# Designing a minibinder for a bacterial putative acetyl transferase

The target is a putative acetyl transferase from bacteria.

Target sequence: MVFYSLEIIKIGSQSVISQKSYLCTGSHDFRDPTFNLIVKPITIGNGVWVATDCFIAPGVKIASNAVIGARSSVFKHIPAAMVAWGSPCKPHYLRKMNSEGSSEFGVRSSEL

Starting binder: GPHGPIRNINIPFKIKKSEKNKRRLIEFSDGTEIDVEIEDIDVDVTANVDADITITRKDDGSVEIIVTWIDKDTGENVELTITIIWEDDQ

Backbone model:
Amino acid sequence: MVFYSLEIIKIGSQSVISQKSYLCTGSHDFRDPTFNLIVKPITIGNGVWVATDCFIAPGVKIASNAVIGARSSVFKHIPAAMVAWGSPCKPHYLRKMNSEGSSEFGVRSSEL
Amino acid sequence: GPHGPIRNINIPFKIKKSEKNKRRLIEFSDGTEIDVEIEDIDVDVTANVDADITITRKDDGSVEIIVTWIDKDTGENVELTITIIWEDDQ
């Protein structure tokens, strides 16, 4: 009999996950050596941009239109349309969206 | 910018060699599902859409999976790159 640990990642439309970003759904339960892993799905909403070399912890939800700055470590839910960065990652300000659906960033790329 | 006409999605999976069997399901909002099953070191990838799937085992033992398909809602070419990296159990 083979036991599988099902790890689910959900990615909404038009979202981008950049290189080296690690979506960690969880993989170990030190109390249970029999492969009963503690797994929590990761959900990425629509129009999300996850920049390079981020860590996304098990169970994290990144809501639609959020932006995650490069090299961020995300341990908690990121609200919709927030620009967030850091380790630990924190939302900083609301992303400005045009009526035409274009995003407008007021931060330099080096800060993300 | 991060939103060109081609969507690039990159997901590394770091898997310890003591973890014998893993299954990862990646679900997209257009209903596309990419199912990655790993049994020991063997990797099997399936998709519920008409997709091009390339699986390459590199010299260092890592596995690169490239899955491309057309997003039926937007018409864009989606390129999913999955990299499986085997870690020692220490």
């Amino acid at each position: 009999m083979v036991f599988y640990s099902l790890e689910i990642i959900k990615i909404g439309s038009q979202s981008v996950i950049s290189q080296k970003s690690y979506l960690c759904t969880g993989s170990h339960d030190f109390r249970d050596p029999t492969f009963n892993l503690i797994v929590k799905p990761i959900t990425i909403g629509n129009g999300v941009w996850v920049a390079t070399d981020c860590f996304i912890a098990p169970g994290v939800k990144i809501a639609s239109n959020a932006v995650i700055g490069a090299r961020s470590s995300v341990f908690k839910h990121i609200p919709a349309a927030m620009v967030a960065w850091g380790s630990p990652c924190k939302p900083h300000y609301l992303r400005k969206m045009n009526s035409e659906g274009s995003s407008e960033f007021g931060v330099r790329s080096s800060e993300l | 910018g991060p939103h060109g006409p081609i969507r690039n999605i990159n997901i590394p999976f770091k898997i310890k060699k003591s973890e014998k069997n893993k299954r990862r399901l990646i679900e997209f909002s257009d209903g596309t599902e990419i199912d990655v099953e790993i049994e020991d070191i063997d990797v099997d990838v399936t998709a519920n859409v008409d997709a091009d799937i390339t699986i390459t085992r590199k010299d260092d033992g890592s596995v690169e999976i490239i899955v491309t398909w057309i997003d039926k809602d937007t018409g864009e070419n989606v390129e999913l790159t999955i990299t499986i990296i085997w870690e020692d159990d220490q």

All structures and binding outcomes here are computed predictions, untested by experiment.

## The binder's first and second strands

What does I9R+K20Q do to the starting design?

Result: Predicted binding is reduced, and no reliable bound arrangement emerges. Binder Ile9, on the first strand, rests against target Ile11 and Ile17, while binder loop residue Lys20 has no lasting contact. A charged arginine probably suits that hydrophobic patch poorly, although the substitutions are not separated. The starting sequence remains the working design.

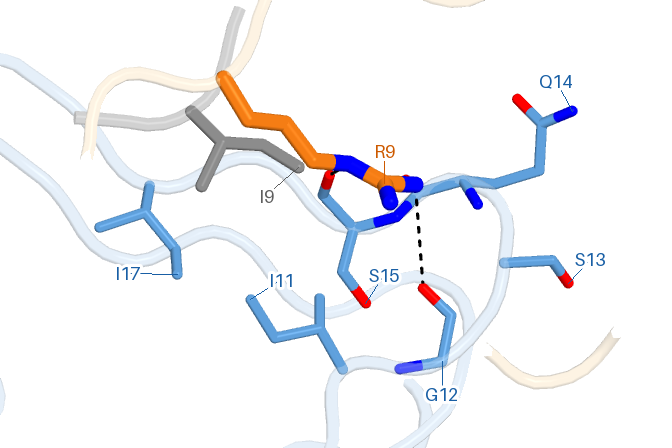
I9R near target Ile11 and Ile17, with the old side chain gray, the new one orange and target residues blue. These views use one predicted model apiece and draw its polar contacts as dashes; the text counts only contacts that most of the models share.

How does P2E+K14F compare?

Result: Predicted binding is unchanged, so neither substitution is kept. Binder loop position 2 makes no consistent contact either way. On the first strand, phenylalanine lies against target Tyr22 just as Lys14 does, while binder Asn21 loses touch with target Tyr4.

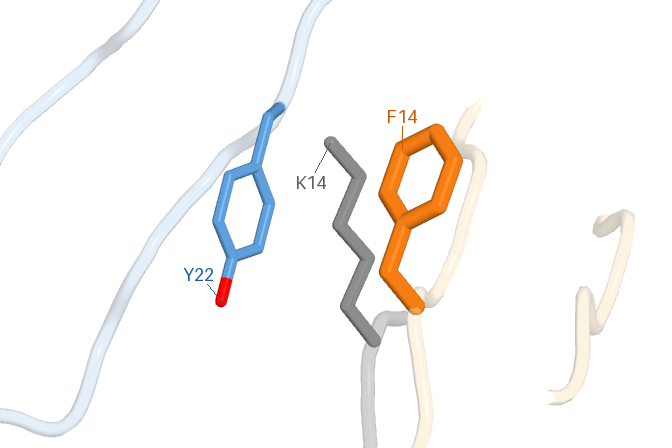
K14F beside target Tyr22.

What happens with E27Q+E37I?

Result: Predicted affinity increases, and this mutant becomes the working design. On the binder's second strand, Gln27 preserves the glutamate's backbone hydrogen bonds to target Ile9 and Ile11 and its contact with Lys10. On the third, Ile37 reaches target Tyr4, with which Glu37 has no stable contact.

Binder Glu39 also gains a hydrogen bond to Tyr4, and binder Asn21 pairs with the backbone of target Ser5. A hydrophobic neighbor for the tyrosine ring plausibly helps, but neither substitution is tested alone.

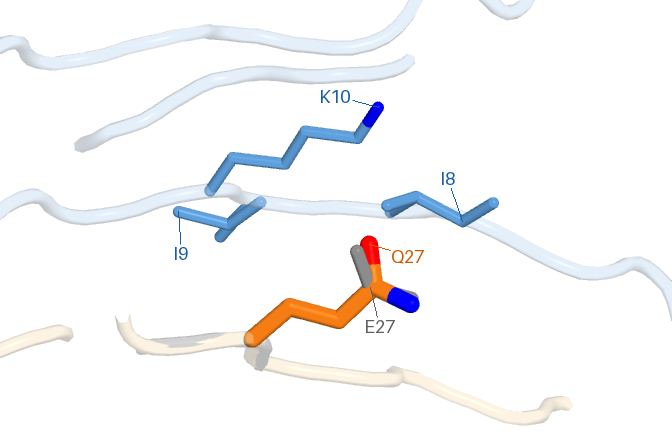
E27Q alongside target Ile8, Ile9 and Lys10.

How does F28Y+D71E fare?

Result: The mutant underperforms in silico, yielding no trustworthy complex, and is dropped. Binder Phe28, on the second strand, leans on target Ile11, whereas sixth-strand Asp71 only grazes target Ser13. Tyrosine's hydroxyl may be hard to accommodate there, but the longer glutamate could also contribute.

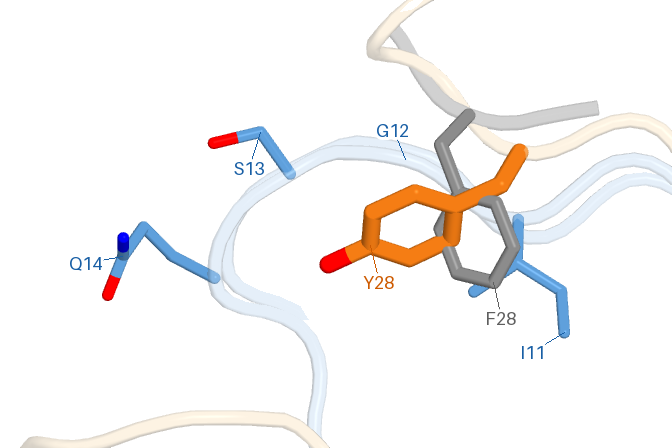
F28Y near target Ile11, Gly12, Ser13 and Gln14.

What follows from P12T?

Result: Predicted binding is greatly improved, and Thr12 joins the working design. Binder Pro12, on the first strand, touches target Ser21 and Tyr22. Threonine keeps the Tyr22 contact and forms backbone hydrogen bonds with target Ser21 and Leu23. Proline has no amide hydrogen to donate, so replacing it likely lets strand pairing extend. Threonine's branched side chain also suits strands.

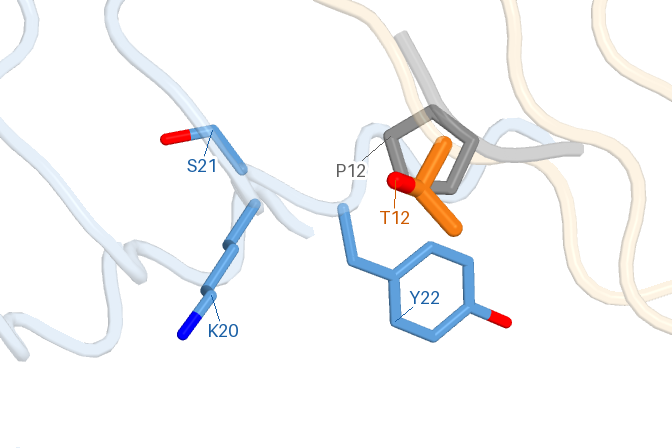
P12T beside target Lys20, Ser21 and Tyr22.

## Around target Gln14, Ile11 and Tyr22

What is the effect of E76L?

Result: Predicted affinity holds level, and the substitution is not adopted. Binder Glu76, on the seventh strand, just brushes target Gln14, and leucine finds no regular partner. The position seems too peripheral for added hydrophobicity to matter.

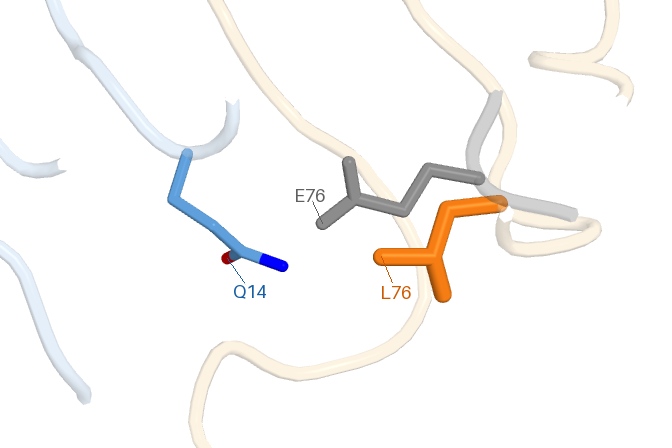
E76L near target Gln14.

How does L25F+F28L perform?

Result: Predicted affinity decreases sharply, so the working design stands. On the binder's second strand, Phe25 retains the leucine's backbone bonds to target Glu7 and Ile9 and adds contact with Ile8. Leu28 still meets target Ile11. However, binder Thr12 loses its backbone bond to target Leu23, and binder Arg7 and Ile9 lose contact with target Ser15 and Val16, respectively. Either substitution may be disturbing the neighboring first strand.

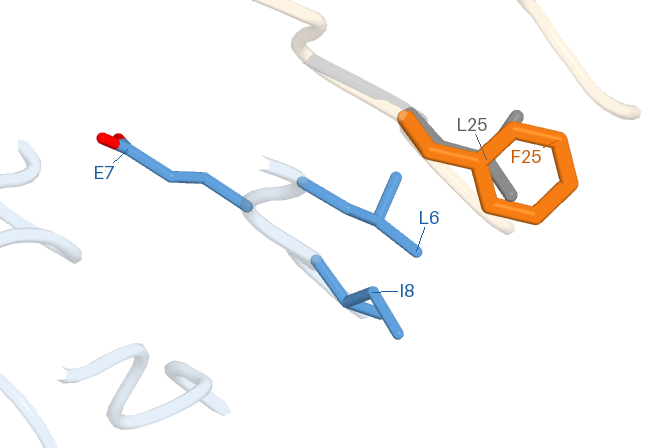
L25F alongside target Leu6, Glu7 and Ile8.

What comes of K14M+F28I?

Result: This mutant underperforms badly in silico and is set aside. Binder Met14 and Ile28 keep their predecessors' partners, target Tyr22 and Ile11. Yet binder Ile26 slips off that same Ile11, and the contacts with target Ser15 and Val16 again vanish. Both this mutant and L25F+F28L shrink binder Phe28, suggesting, without isolating the cause, that its ring supports the surrounding packing.

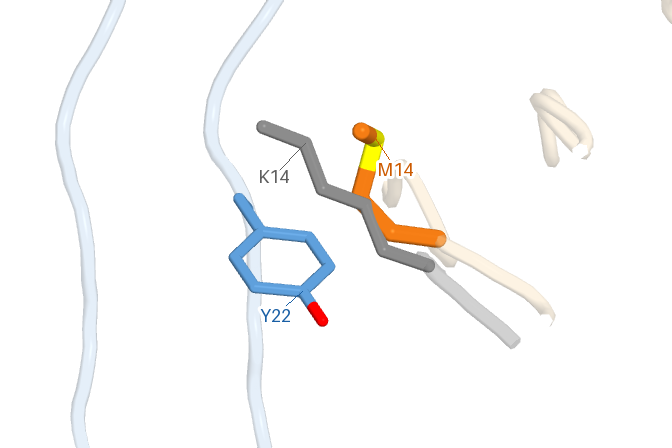
K14M beside target Tyr22.

What does E76K do?

Result: Reversing the charge leaves predicted binding unchanged, and binder Glu76 stays. Lysine gives up the faint contact with target Gln14. Elsewhere, binder Ser29 gains contact with target Ser13 while binder Ile26 parts from target Ile9. As with leucine, the position appears to matter little.

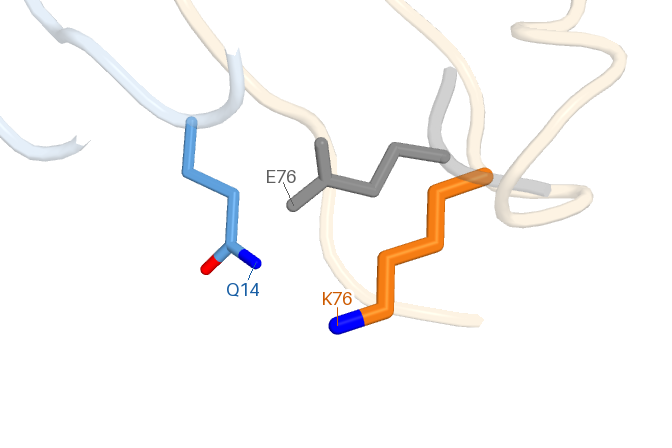
E76K near target Gln14.

## Around target Tyr4 and Leu23

How does I37V compare?

Result: Predicted affinity is essentially the same, and binder Ile37 is retained. Valine sits against target Tyr4 as isoleucine does, so a slightly smaller branched hydrophobic side chain appears sufficient.

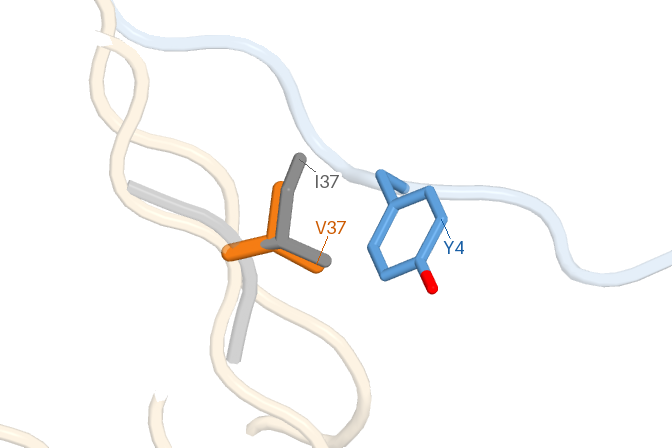
I37V beside target Tyr4.

What happens with R23F?

Result: Predicted binding is reduced, so binder Arg23 stays on the second strand. Phenylalanine preserves its contacts with target Tyr4 and Leu6 and its backbone bonds to Ser5 and Glu7. However, binder Ile37 loses Tyr4, and binder Gln27 loses target Lys10. The rigid ring may fit this neighborhood less well than arginine's flexible chain.

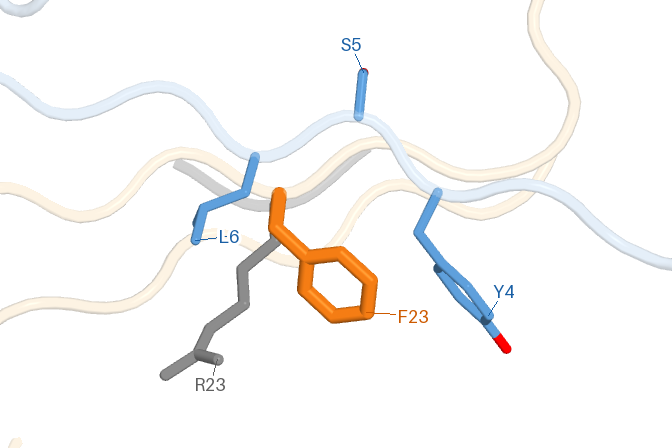
R23F alongside target Tyr4, Ser5 and Leu6.

What is the outcome of I11H+I38L?

Result: Predicted affinity falls steeply, and the mutant is discarded. Binder Ile11, on the first strand, nestles against target Ile9 and Leu23. Histidine keeps both contacts and hydrogen-bonds to the Leu23 backbone, but binder Thr12 loses its own bond there. Third-strand position 38 only skims target Tyr4 either way. A polar ring disrupting the strand pairing is a plausible cause, though I38L cannot be excluded.

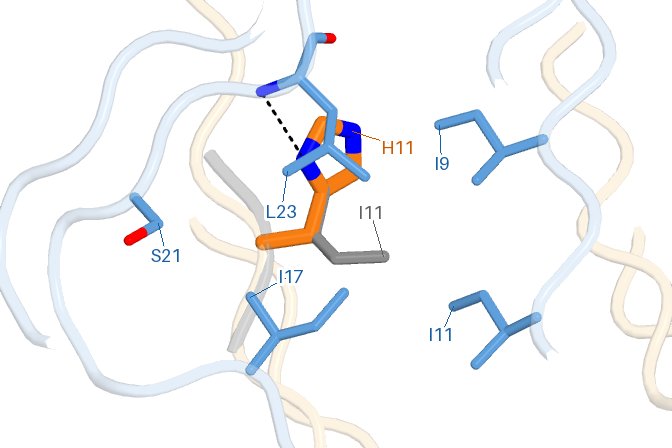
I11H among target Ile9, Ile11, Ile17, Ser21 and Leu23.

## Along target Glu7, Ile11 and Tyr22

How does R24I+S29A fare?

Result: The mutant outperforms the working design in silico and replaces it. On the binder's second strand, Ile24 gives up the arginine's salt bridge to target Glu7 and scarcely reaches that residue. In the following loop, Ala29 keeps the backbone bond to target Ile11 and contact with Gly12, trading serine's hydrogen bond to the Ser13 backbone for close packing.

Binder Ile11 also gains contact with target Ile17, while binder Ile9 leaves target Val16. Isoleucine's preference for strands or a snugger loop could explain the gain; the pair leaves this unresolved.

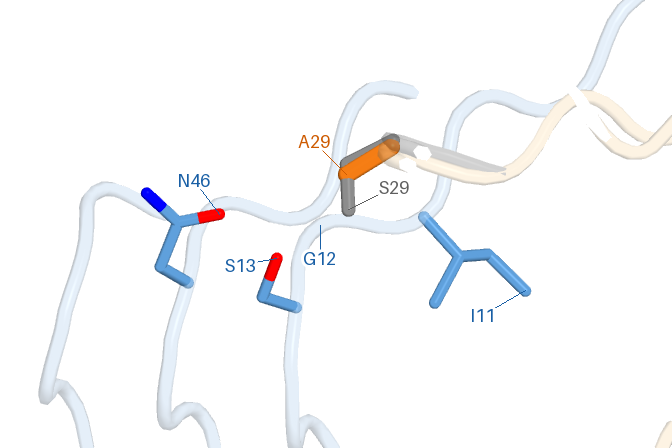
S29A near target Ile11, Gly12 and Ser13.

What follows from K22W?

Result: Predicted affinity decreases, and binder Lys22 is kept. This second-strand lysine forms a salt bridge with target Glu7. Tryptophan spreads across target Ser5, Glu7 and Thr25 but cannot pair with the charge. With binder Arg24 already replaced, this salt bridge probably matters more than broader contact.

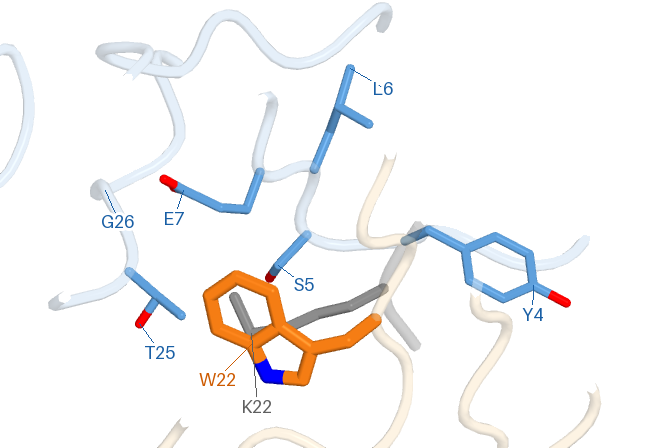
K22W near target Ser5, Glu7 and Thr25.

What does F28W+I37Q do?

Result: Predicted binding is much reduced, leaving the working design as it is. Binder Trp28 still touches target Ile11, but binder Ile9 shifts from that residue to target Val16, and binder Ala29 loses target Ser13. Binder Gln37 contacts target Phe3 instead of Tyr4. Crowding by the larger ring, loss of Tyr4's hydrophobic partner, or both could be responsible.

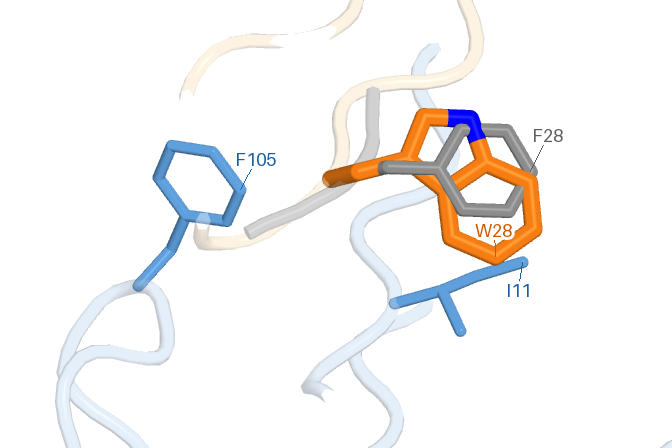
F28W with target Ile11 and Phe105.

How does K14W perform?

Result: It underperforms in silico and is not carried forward. Tryptophan lies against target Tyr22 like binder Lys14, and binder Lys22 gains packing with target Glu7. These contacts do not explain the decline.

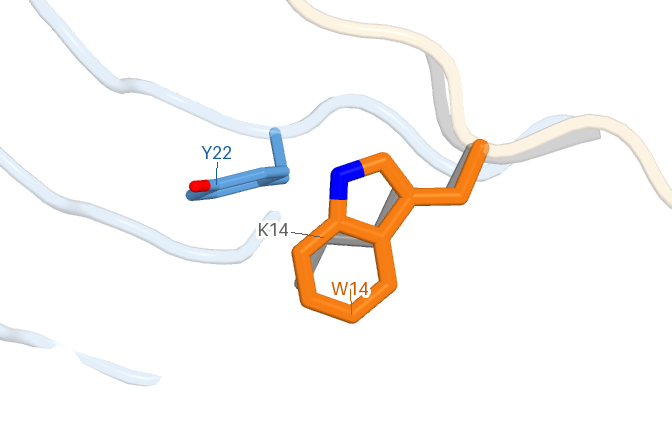
K14W beside target Tyr22.

## What this target wants from a binder

The best design carries P12T+R24I+E27Q+S29A+E37I. Its interface is confidently modelled, and its predicted binding is far better than the starting design's.

Final binder: GPHGPIRNINITFKIKKSEKNKRILIQFADGTEIDVIIEDIDVDVTANVDADITITRKDDGSVEIIVTWIDKDTGENVELTITIIWEDDQ

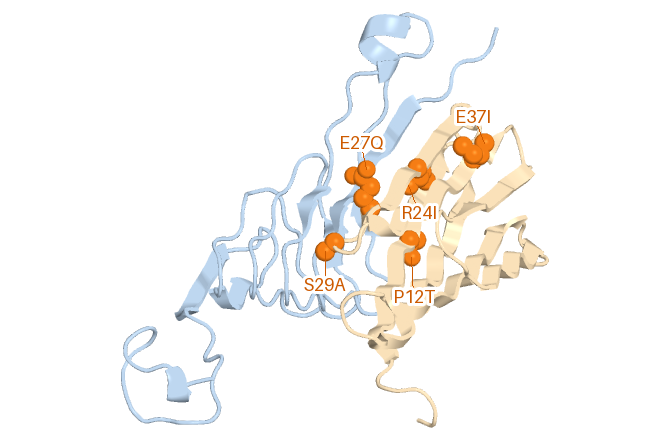
The final complex, with the target pale blue, the binder pale orange and side chains that differ from the start as orange spheres.

The predictions favor backbone pairing along two binder strands. Binder Asn8, Asn10 and Thr12 pair with target Ile17, Ser21 and Leu23, and position 12 does much better with threonine than with proline. Binder Asn21, Arg23, Leu25, Gln27 and loop residue Ala29 pair with target Ser5, Glu7, Ile9 and Ile11.

Between these edges, the models favor hydrophobic side chains. Binder Ile9, Ile11, Phe13, Ile26 and Phe28 cover target Ile9, Ile11, Ile17 and Leu23. Charged or polar replacements at binder positions 9 and 11 look risky, and every mutant replacing Phe28 fares worse, although all these tests include a second substitution.

Around this core, the predictions favor isoleucine or valine at binder position 37 against target Tyr4, a positive charge at binder position 22 facing target Glu7, and flexible arginine at binder position 23. Binder position 76 tolerates varied chemistry. They argue against tryptophan at binder positions 14 and 22 and phenylalanine at 23: these bulky rings keep or add local contacts yet lower predicted affinity.